Scientist: This site on HypA, a nickel metallochaperone from Phycisphaerae, mixes acidic side chains with aromatic and aliphatic ones. How does a nanobody cover the greasy parts while satisfying the polar groups around them?

The target sequence is: MAQGTAMVCTNCQFSLEAWEDGNPYGIDADKLLIEGLSRQEAKVNFYHPQPPPDGAFEFGVDVPHLCLACAFEFCVDNEEPTSTCPSCQSPKICDLWELESKTCPKCRRGTFVSDGFMIS

The starting nanobody is: QVQLVESGGGSVQAGGSLRLSCAASGYTLSNYAIGWFRQAPGKEREGVAALDASRGRTYYADSVKGRFTVSLDNAKNTVYLQMNSLKPEDTALYYCAAASYGSSFWDYEDFYKYWGQGTQVTVSA

Predicted starting complex, target first:
Amino acid sequence: MAQGTAMVCTNCQFSLEAWEDGNPYGIDADKLLIEGLSRQEAKVNFYHPQPPPDGAFEFGVDVPHLCLACAFEFCVDNEEPTSTCPSCQSPKICDLWELESKTCPKCRRGTFVSDGFMIS
Amino acid sequence: QVQLVESGGGSVQAGGSLRLSCAASGYTLSNYAIGWFRQAPGKEREGVAALDASRGRTYYADSVKGRFTVSLDNAKNTVYLQMNSLKPEDTALYYCAAASYGSSFWDYEDFYKYWGQGTQVTVSA
């Protein structure tokens, strides 16, 4: 089972949905090797309990992040990780699943708390 | 160069206990999800347990819940599989494996990039 929660700022109510699994993907061999698409374009997502897609190989996860400096939302590929925000270049990036107690970048006054529990 | 090495396998009578170790060279195990897999003769390899220390998550196959415990010793850079109340059906070659991310797909071999050579566990009736 995949688990999830809402991460909510205690002051301004900015909220993000965080999932334990992130965005799992496999690389579609036909897209990559036959159609000549980039690795990024060849990603095919699948989510528990869906099985891996037909024709996928090389597996990884695109992990949702929040920039704690500028509030930009983006994904970091766990197989080709980056360490800075693509918008502002700050190293203060955070996996959404780990936001609890982090200072909210929108208001800079509250912190995130986990609010609720979800299962898929 | 990354190397995983299992140890601690052996023979034991049903009801007994064993502790398997998975030691690594070339990287810090707390930065990875570490899975234990087993393959019994004539069967497909299956997931047994996994640990994602960075996220504080553990996962267990239903067949081993309550009997097996996975843990990490950071000082020794070693993951353990404590196996209690062993049964003959636990007889298998046990492997440790490493992935860069732990998830609800913890028992899916294709997510694991590095594998040990395995250690044999034999449980007699």
């Amino acid at each position: 089972m995949a688990q999830g929660t809402a991460m909510v700022c205690t002051n301004c109510q900015f909220s993000l949905e965080a999932w334990e699994d992130g965005n799992p993907y496999g690389i579609d061999a036909d897209k990559l090797l036959i159609e000549g698409l980039s690795r990024q374009e060849a990603k095919v997502n699948f989510y528990h309990p869906q099985p891996p897609p037909d024709g996928a190989f090389e597996f990884g996860v695109d992990v949702p992040h929040l920039c704690l400096a500028c509030a930009f939302e983006f994904c970091v590929d766990n197989e080709e990780p980056t360490s800075t925000c693509p918008s502002c270049q700050s190293p203060k990036i955070c996996d959404l699943w780990e936001l609890e107690s982090k200072t909210c970048p929108k208001c800079r006054r509250g912190t995130f708390v986990s609010d609720g529990f979800m299962i898929s | 160069q990354v190397q995983l090495v299992e140890s601690g396998g052996g023979s034991v009578q049903a009801g007994g206990s064993l502790r398997l170790s998975c030691a690594a060279s070339g990287y810090t195990l707390s930065n990875y999800a570490i899975g234990w897999f087993r393959q019994a003769p004539g069967k497909e390899r299956e997931g047994v347990a996994a640990l994602d220390a960075s996220r504080g998550r553990t996962y267990y196959a239903d067949s081993v819940k309550g009997r097996f415990t996975v843990s990490l010793d950071n000082a020794k850079n070693t993951v353990y599989l404590q196996m209690n109340s062993l049964k003959p059906e636990d007889t298998a070659l046990y492997y440790c494996a490493a992935a860069s991310y732990g998830s609800s797909f913890w028992d899916y071999e294709d997510f694991y990039k590095y594998w040990g050579q395995g250690t044999q566990v034999t449980v007699s009736a």

Colleague: All structures and binding effects here are computed, and none has been tested experimentally. Numbering runs sequentially along each chain, with no antibody scheme. At the start, the binder's CDR2 gathers around target E20, while its CDR3 reaches target D21, F46, H48, F59 and N78. Each trial is compared with the baseline, the best design so far.

Scientist: How does D110F, in CDR3, affect the favourability of binding?

Colleague: It is predicted to be essentially unaffected. The aspartate rests against target F59, and phenylalanine adds F46 and P52. However, binder Y108 loses P52 and F59, and binder Y101 loses target N78, so the gains may simply be offset.

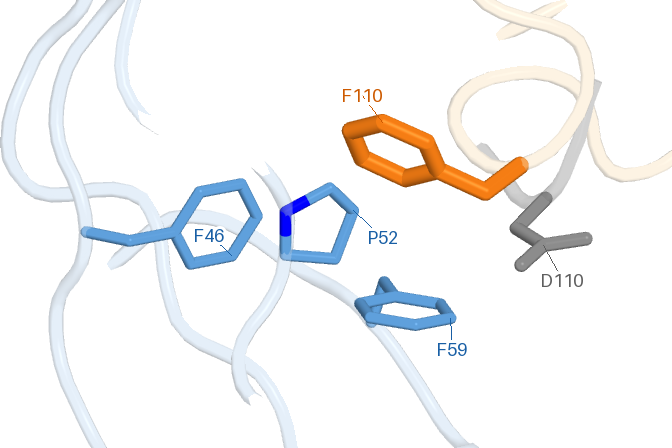
D110F beside target F46, P52 and F59, with the old side chain gray, the new one orange and target residues blue. Dashes in these pictures mark polar contacts in a single prediction; a bond that most other predictions lack is treated as absent in the text.

Scientist: True or false: S103A+Y108W, both in CDR3, would outperform the baseline.

Colleague: False, the prediction is a tie. Alanine keeps the serine's contact with target D21 and adds E20. Tryptophan keeps P52 but trades F59 for F46, while binder Y101 slips off target N78. The starting design stays.

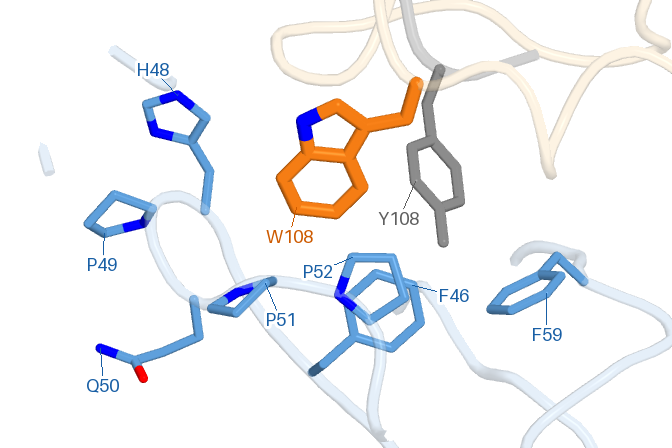
Y108W with target F46, P52 and F59.

Scientist: Is Y101S, in CDR3, expected to bind less well than the baseline?

Colleague: Yes, weaker binding is predicted. Tyrosine hydrogen-bonds to the backbone of target E20 and lies against D21, V61, V63 and N78. Serine offers only a hydrogen bond to N78, which binder S100 stops bonding to. Lost nonpolar contact is a plausible cost.

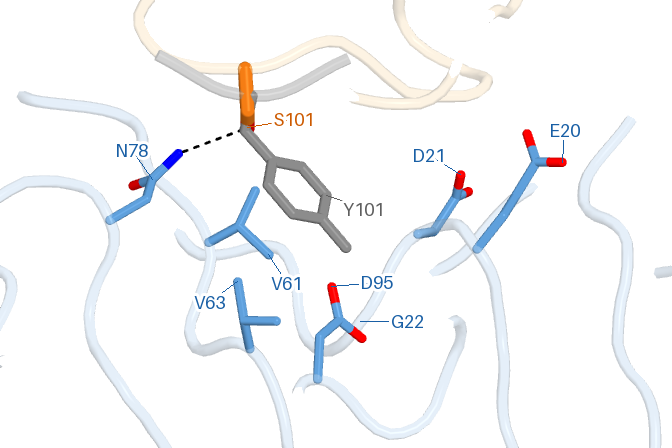
Y101S among target E20, D21, V61, V63 and N78.

Scientist: How's binding affected by S104M, further along that loop?

Colleague: Negatively, in the prediction. Serine hydrogen-bonds to target D21 through both its backbone and its hydroxyl, and touches H48. The methionine variant has no reliable pose, so I can only infer that a long side chain without a hydroxyl fits poorly.

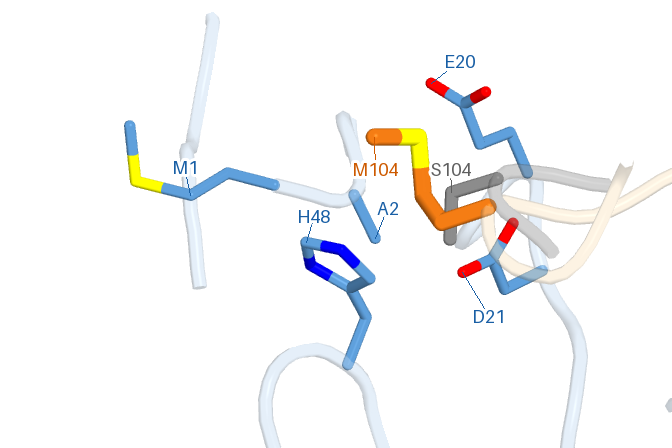
S104M near target D21 and H48.

Scientist: What does S104G do to the favourability of binding?

Colleague: It is computed to go down. Glycine keeps the backbone bond to target D21 but loses the side-chain bond and the H48 contact. Binder Y101 also leaves D21. Since glycine adds no bulk, the serine side chain itself seems useful.

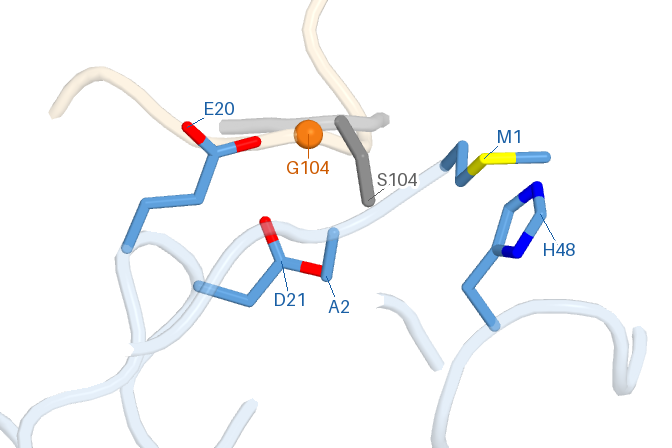
S104G near target D21 and H48.

Scientist: True or false: S104L+Y108P would beat the baseline.

Colleague: False, it is predicted to underperform badly. No dependable pose emerges. Leucine cannot supply the serine's hydroxyl to target D21, and proline replaces a ring lying on P52 and F59 while constraining the loop. Either or both could be responsible.

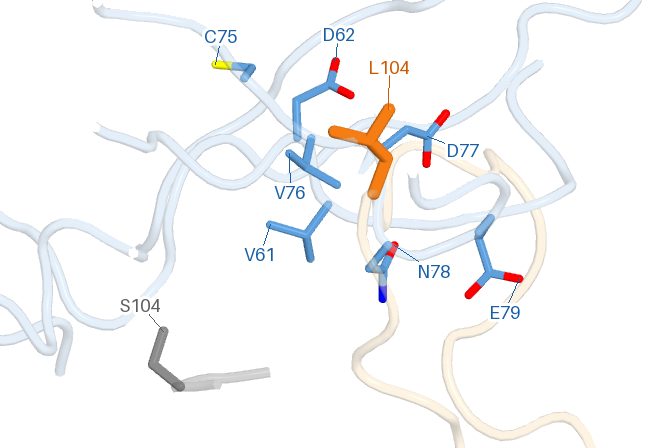
S104L, with the variant laid onto the earlier design's pose, shown with target V61, D62, N78 and E79.

Scientist: Should we expect R57H+S100E, in CDR2 and CDR3 respectively, to bind less well?

Colleague: Yes, far weaker binding is predicted, with no trustworthy pose. Binder R57 forms a salt bridge with target E20 and a hydrogen bond with Q3, while S100 bonds to target N78 and E79. Removing a positive charge and adding a negative one probably suits this acidic surface poorly, though the edits cannot be separated.

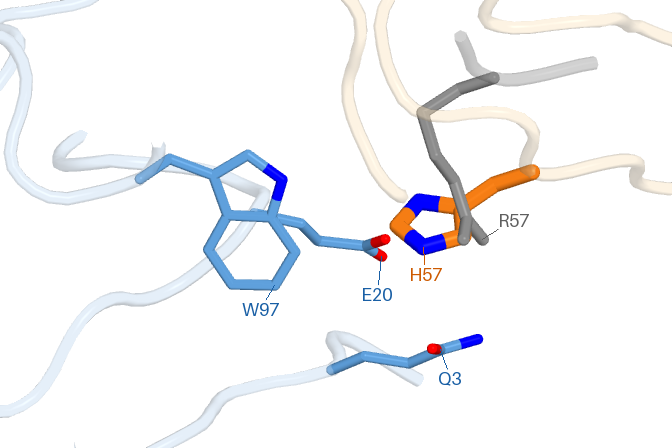
R57H with target Q3, E20 and W97.

Scientist: How's binding affected by S103T+F105Y, in CDR3?

Colleague: Positively, according to the modelling, and this becomes the baseline. Threonine touches target D21 as serine does. Tyrosine retains the phenylalanine's contacts with P24, F46, Y47 and H48, and adds hydrogen bonds to the backbone of Y47, H48 and Q50. Binder Y101 trades target E20 and D21 for a bond to D95, and binder Y108 leaves F59. Satisfying backbone groups without sacrificing ring contact is an attractive explanation, but the credit belongs to the pair.

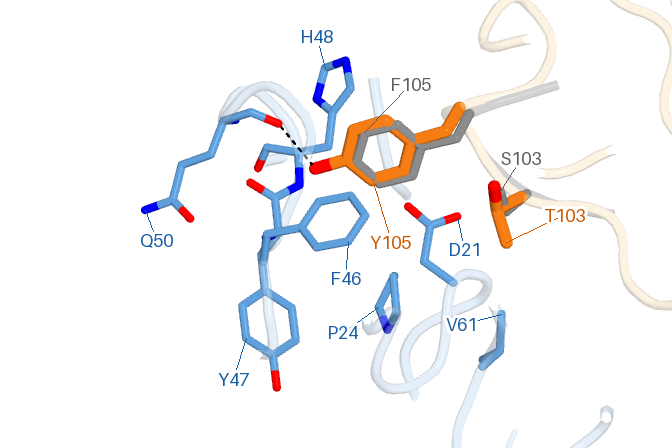
F105Y and S103T with target D21, P24, F46, Y47, H48 and Q50.

Scientist: How does the favourability of binding respond to F111V, late in CDR3?

Colleague: It is predicted to fall sharply. Phenylalanine sits against target F46, F59 and G60, whereas valine only grazes F59. Binder Y105 also loses P24, and S100 loses N78. A new salt bridge from binder K113 to target E79 does not compensate. Valine is hydrophobic but seems too short for this patch.

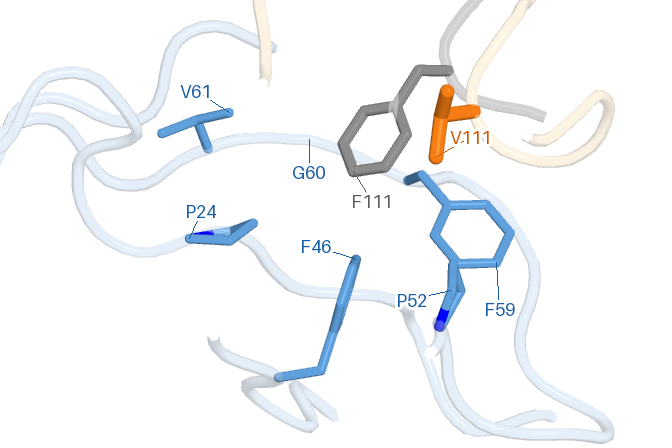
F111V with target F46, F59 and G60.

Scientist: True or false: S100R would outperform the baseline.

Colleague: False, the two are expected to tie. Arginine replaces hydrogen bonds to target N78 and E79 with a salt bridge to E79, apparently an even exchange. Serine stays.

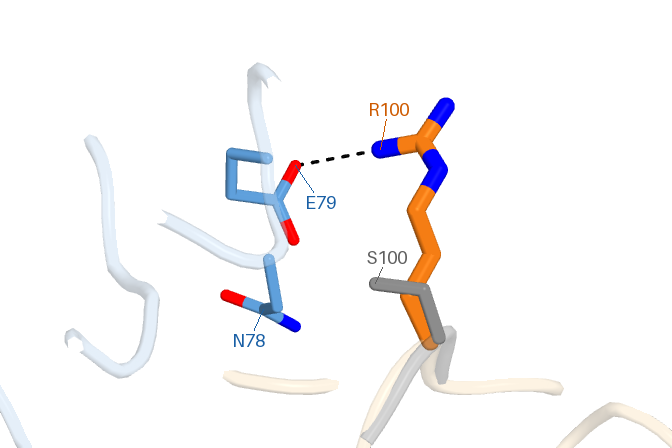
S100R beside target N78 and E79.

Scientist: Is Y101T expected to bind less well than the baseline?

Colleague: No, comparable binding is predicted. Threonine gives up the tyrosine's contact with target V63 and its bond to D95, but still touches V61 and N78 and hydrogen-bonds to N78. The ring appears dispensable in this baseline.

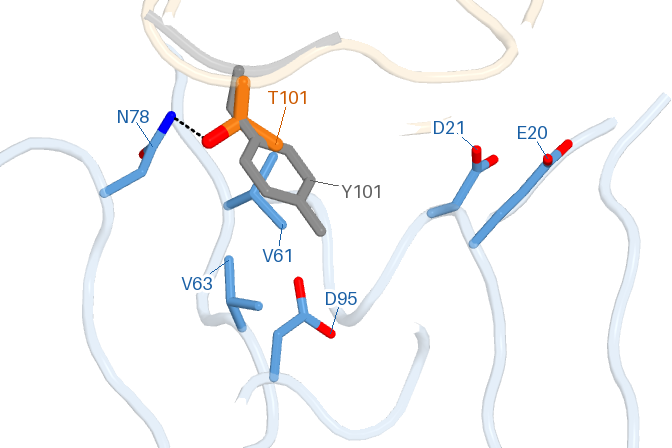
Y101T with target V61, V63, N78 and D95.

Scientist: How's binding affected by Y59H, in CDR2?

Colleague: It isn't, really, in the prediction. By now the tyrosine only brushes target E20, and histidine makes no lasting contact, so there seems little to lose. Binder R57 gains a salt bridge to target D21 and S104 a bond to the M1 backbone, without evident benefit.

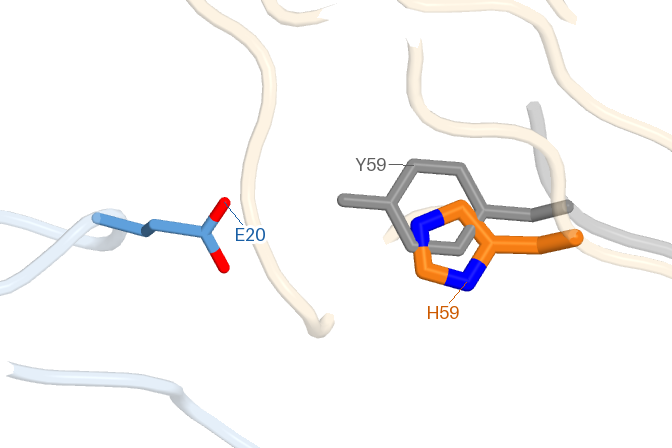
Y59H near target E20.

Scientist: What happens to the favourability of binding with Y101A?

Colleague: The computed result is about unchanged, so tyrosine stays. Alanine loses target V63 and D95, and binder T103 leaves D21. Like threonine, though, alanine keeps its packing against V61 and N78, which serine did not. That may be what matters, although serine was tried on a different baseline.

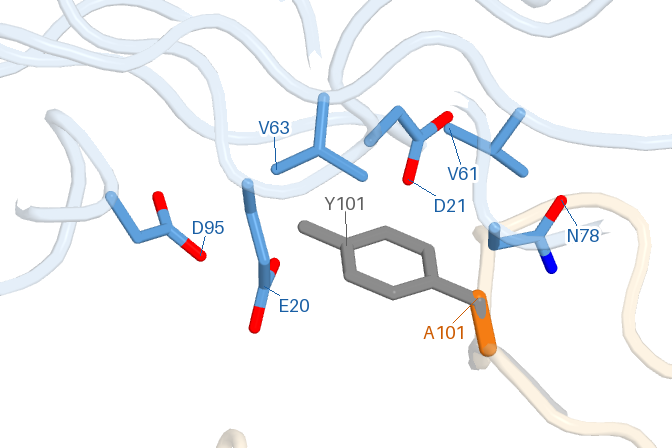
Y101A with target V61, V63, N78 and D95.

Scientist: True or false: S54R, in CDR2, would beat the baseline.

Colleague: True, it is predicted to outperform it and is carried forward. Serine has no persistent contact with the target, while arginine reaches D95 and E98 and forms salt bridges with them. It seems to add complementary charge without surrendering anything.

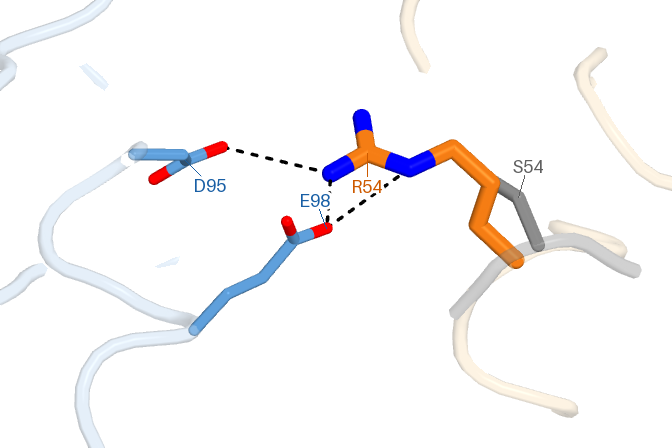
S54R with target D95 and E98.

Scientist: Should we expect T103S+Y105F to bind less well?

Colleague: Yes, weaker binding is predicted. This reverses the earlier pair. The contact with target D21 and the ring packing survive, but the bonds to the backbone of Y47, H48 and Q50 vanish, and binder Y101 trades D95 for D21. That supports keeping the pair, still without isolating either edit.

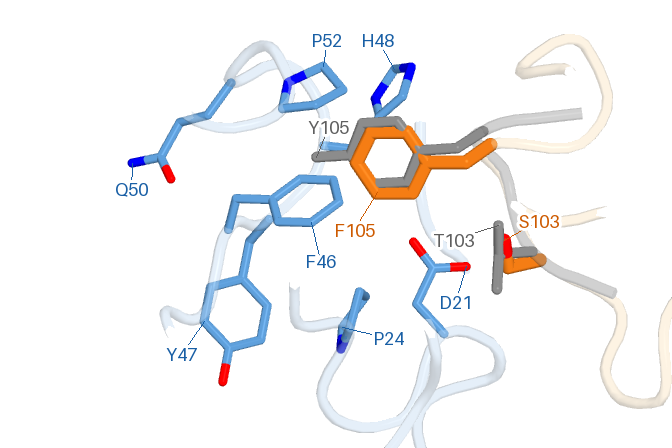
Y105F and T103S with target D21, F46, Y47, H48 and Q50.

Scientist: How's binding affected by S100R, now that the binder has R54?

Colleague: Hardly at all, in the modelling. A hydrogen bond to target N78 gives way to a salt bridge with E79, and binder F111 picks up target P24. Here the added charge again seems only to replace an existing interaction.

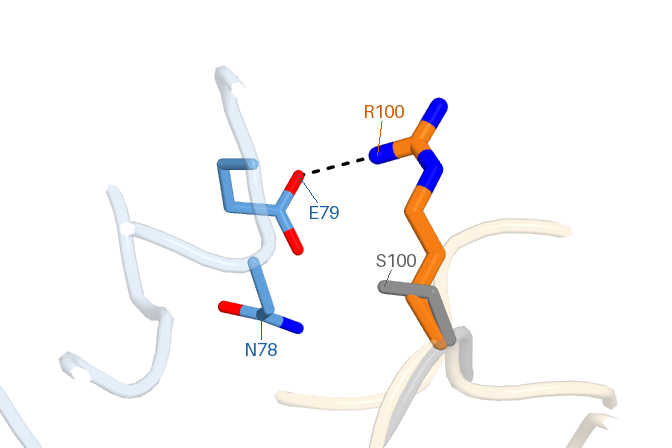
S100R with target N78 and E79.

Scientist: How does Y108A affect the favourability of binding?

Colleague: It is predicted to go up, making this the baseline. Tyrosine touches target P52, whereas alanine touches F59, and binder Y105 takes over P52. Perhaps the smaller residue lets the loop settle, but the contacts do not fully explain the gain. Binder D52 also ends up near target E20, a potentially repulsive pairing.

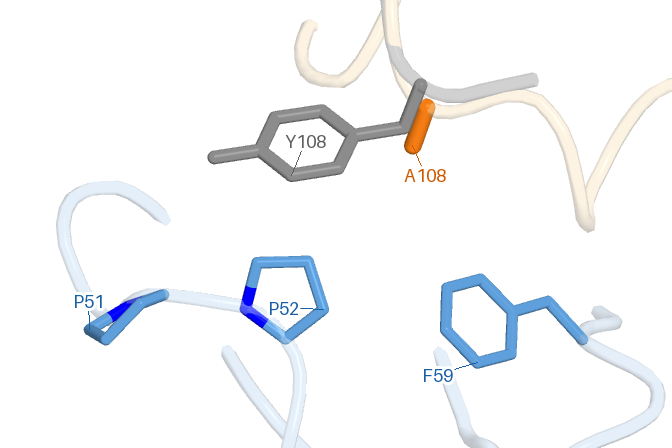
Y108A with target P51, P52 and F59.

Scientist: True or false: S100W would outperform the baseline.

Colleague: False, it is predicted to do far worse, and no convincing pose forms. Serine hydrogen-bonds to target N78. Since arginine is tolerated, length alone is an unlikely problem. A broad, rigid ring may not fit this polar spot.

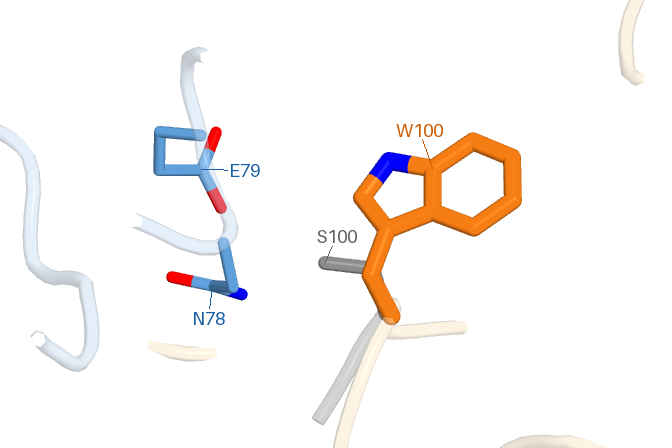
S100W, with the variant laid onto the earlier design's pose, beside target N78 and E79.

Scientist: Which design comes out best overall?

Colleague: The one carrying S54R+S103T+F105Y+Y108A. It is predicted to bind far better than the start, with a confidently modelled interface.

Its sequence is: QVQLVESGGGSVQAGGSLRLSCAASGYTLSNYAIGWFRQAPGKEREGVAALDARRGRTYYADSVKGRFTVSLDNAKNTVYLQMNSLKPEDTALYYCAAASYGTSYWDAEDFYKYWGQGTQVTVSA

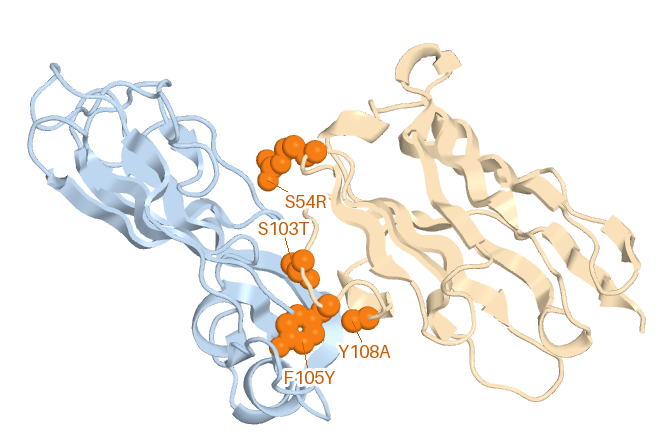
The whole final complex, with the target pale blue, the binder pale orange and side chains that differ from the start as orange spheres.

Scientist: So what does this target want from a binder?

Colleague: The predictions favour arginines in CDR2 facing the acidic residues, with binder R54 reaching target D95 and E98, R55 reaching D95, and R57 reaching E20. In CDR3 they favour aromatic rings on the patch around target F46: binder F111 against F59 and G60, and Y105, accompanied by T103, bonding to the backbone of Y47, H48 and Q50. Binder position 104 prefers serine, small and able to bond to target D21, and 108 does best with alanine.

Binder positions 59 and 110 tolerate the replacements tried, 100 accepts serine or arginine, and 101 can be smaller, apparently provided it still packs against target V61 and N78. The predictions argue against shrinking F111, replacing S104 or putting tryptophan at 100 and, less certainly, against making the binder's face more negative.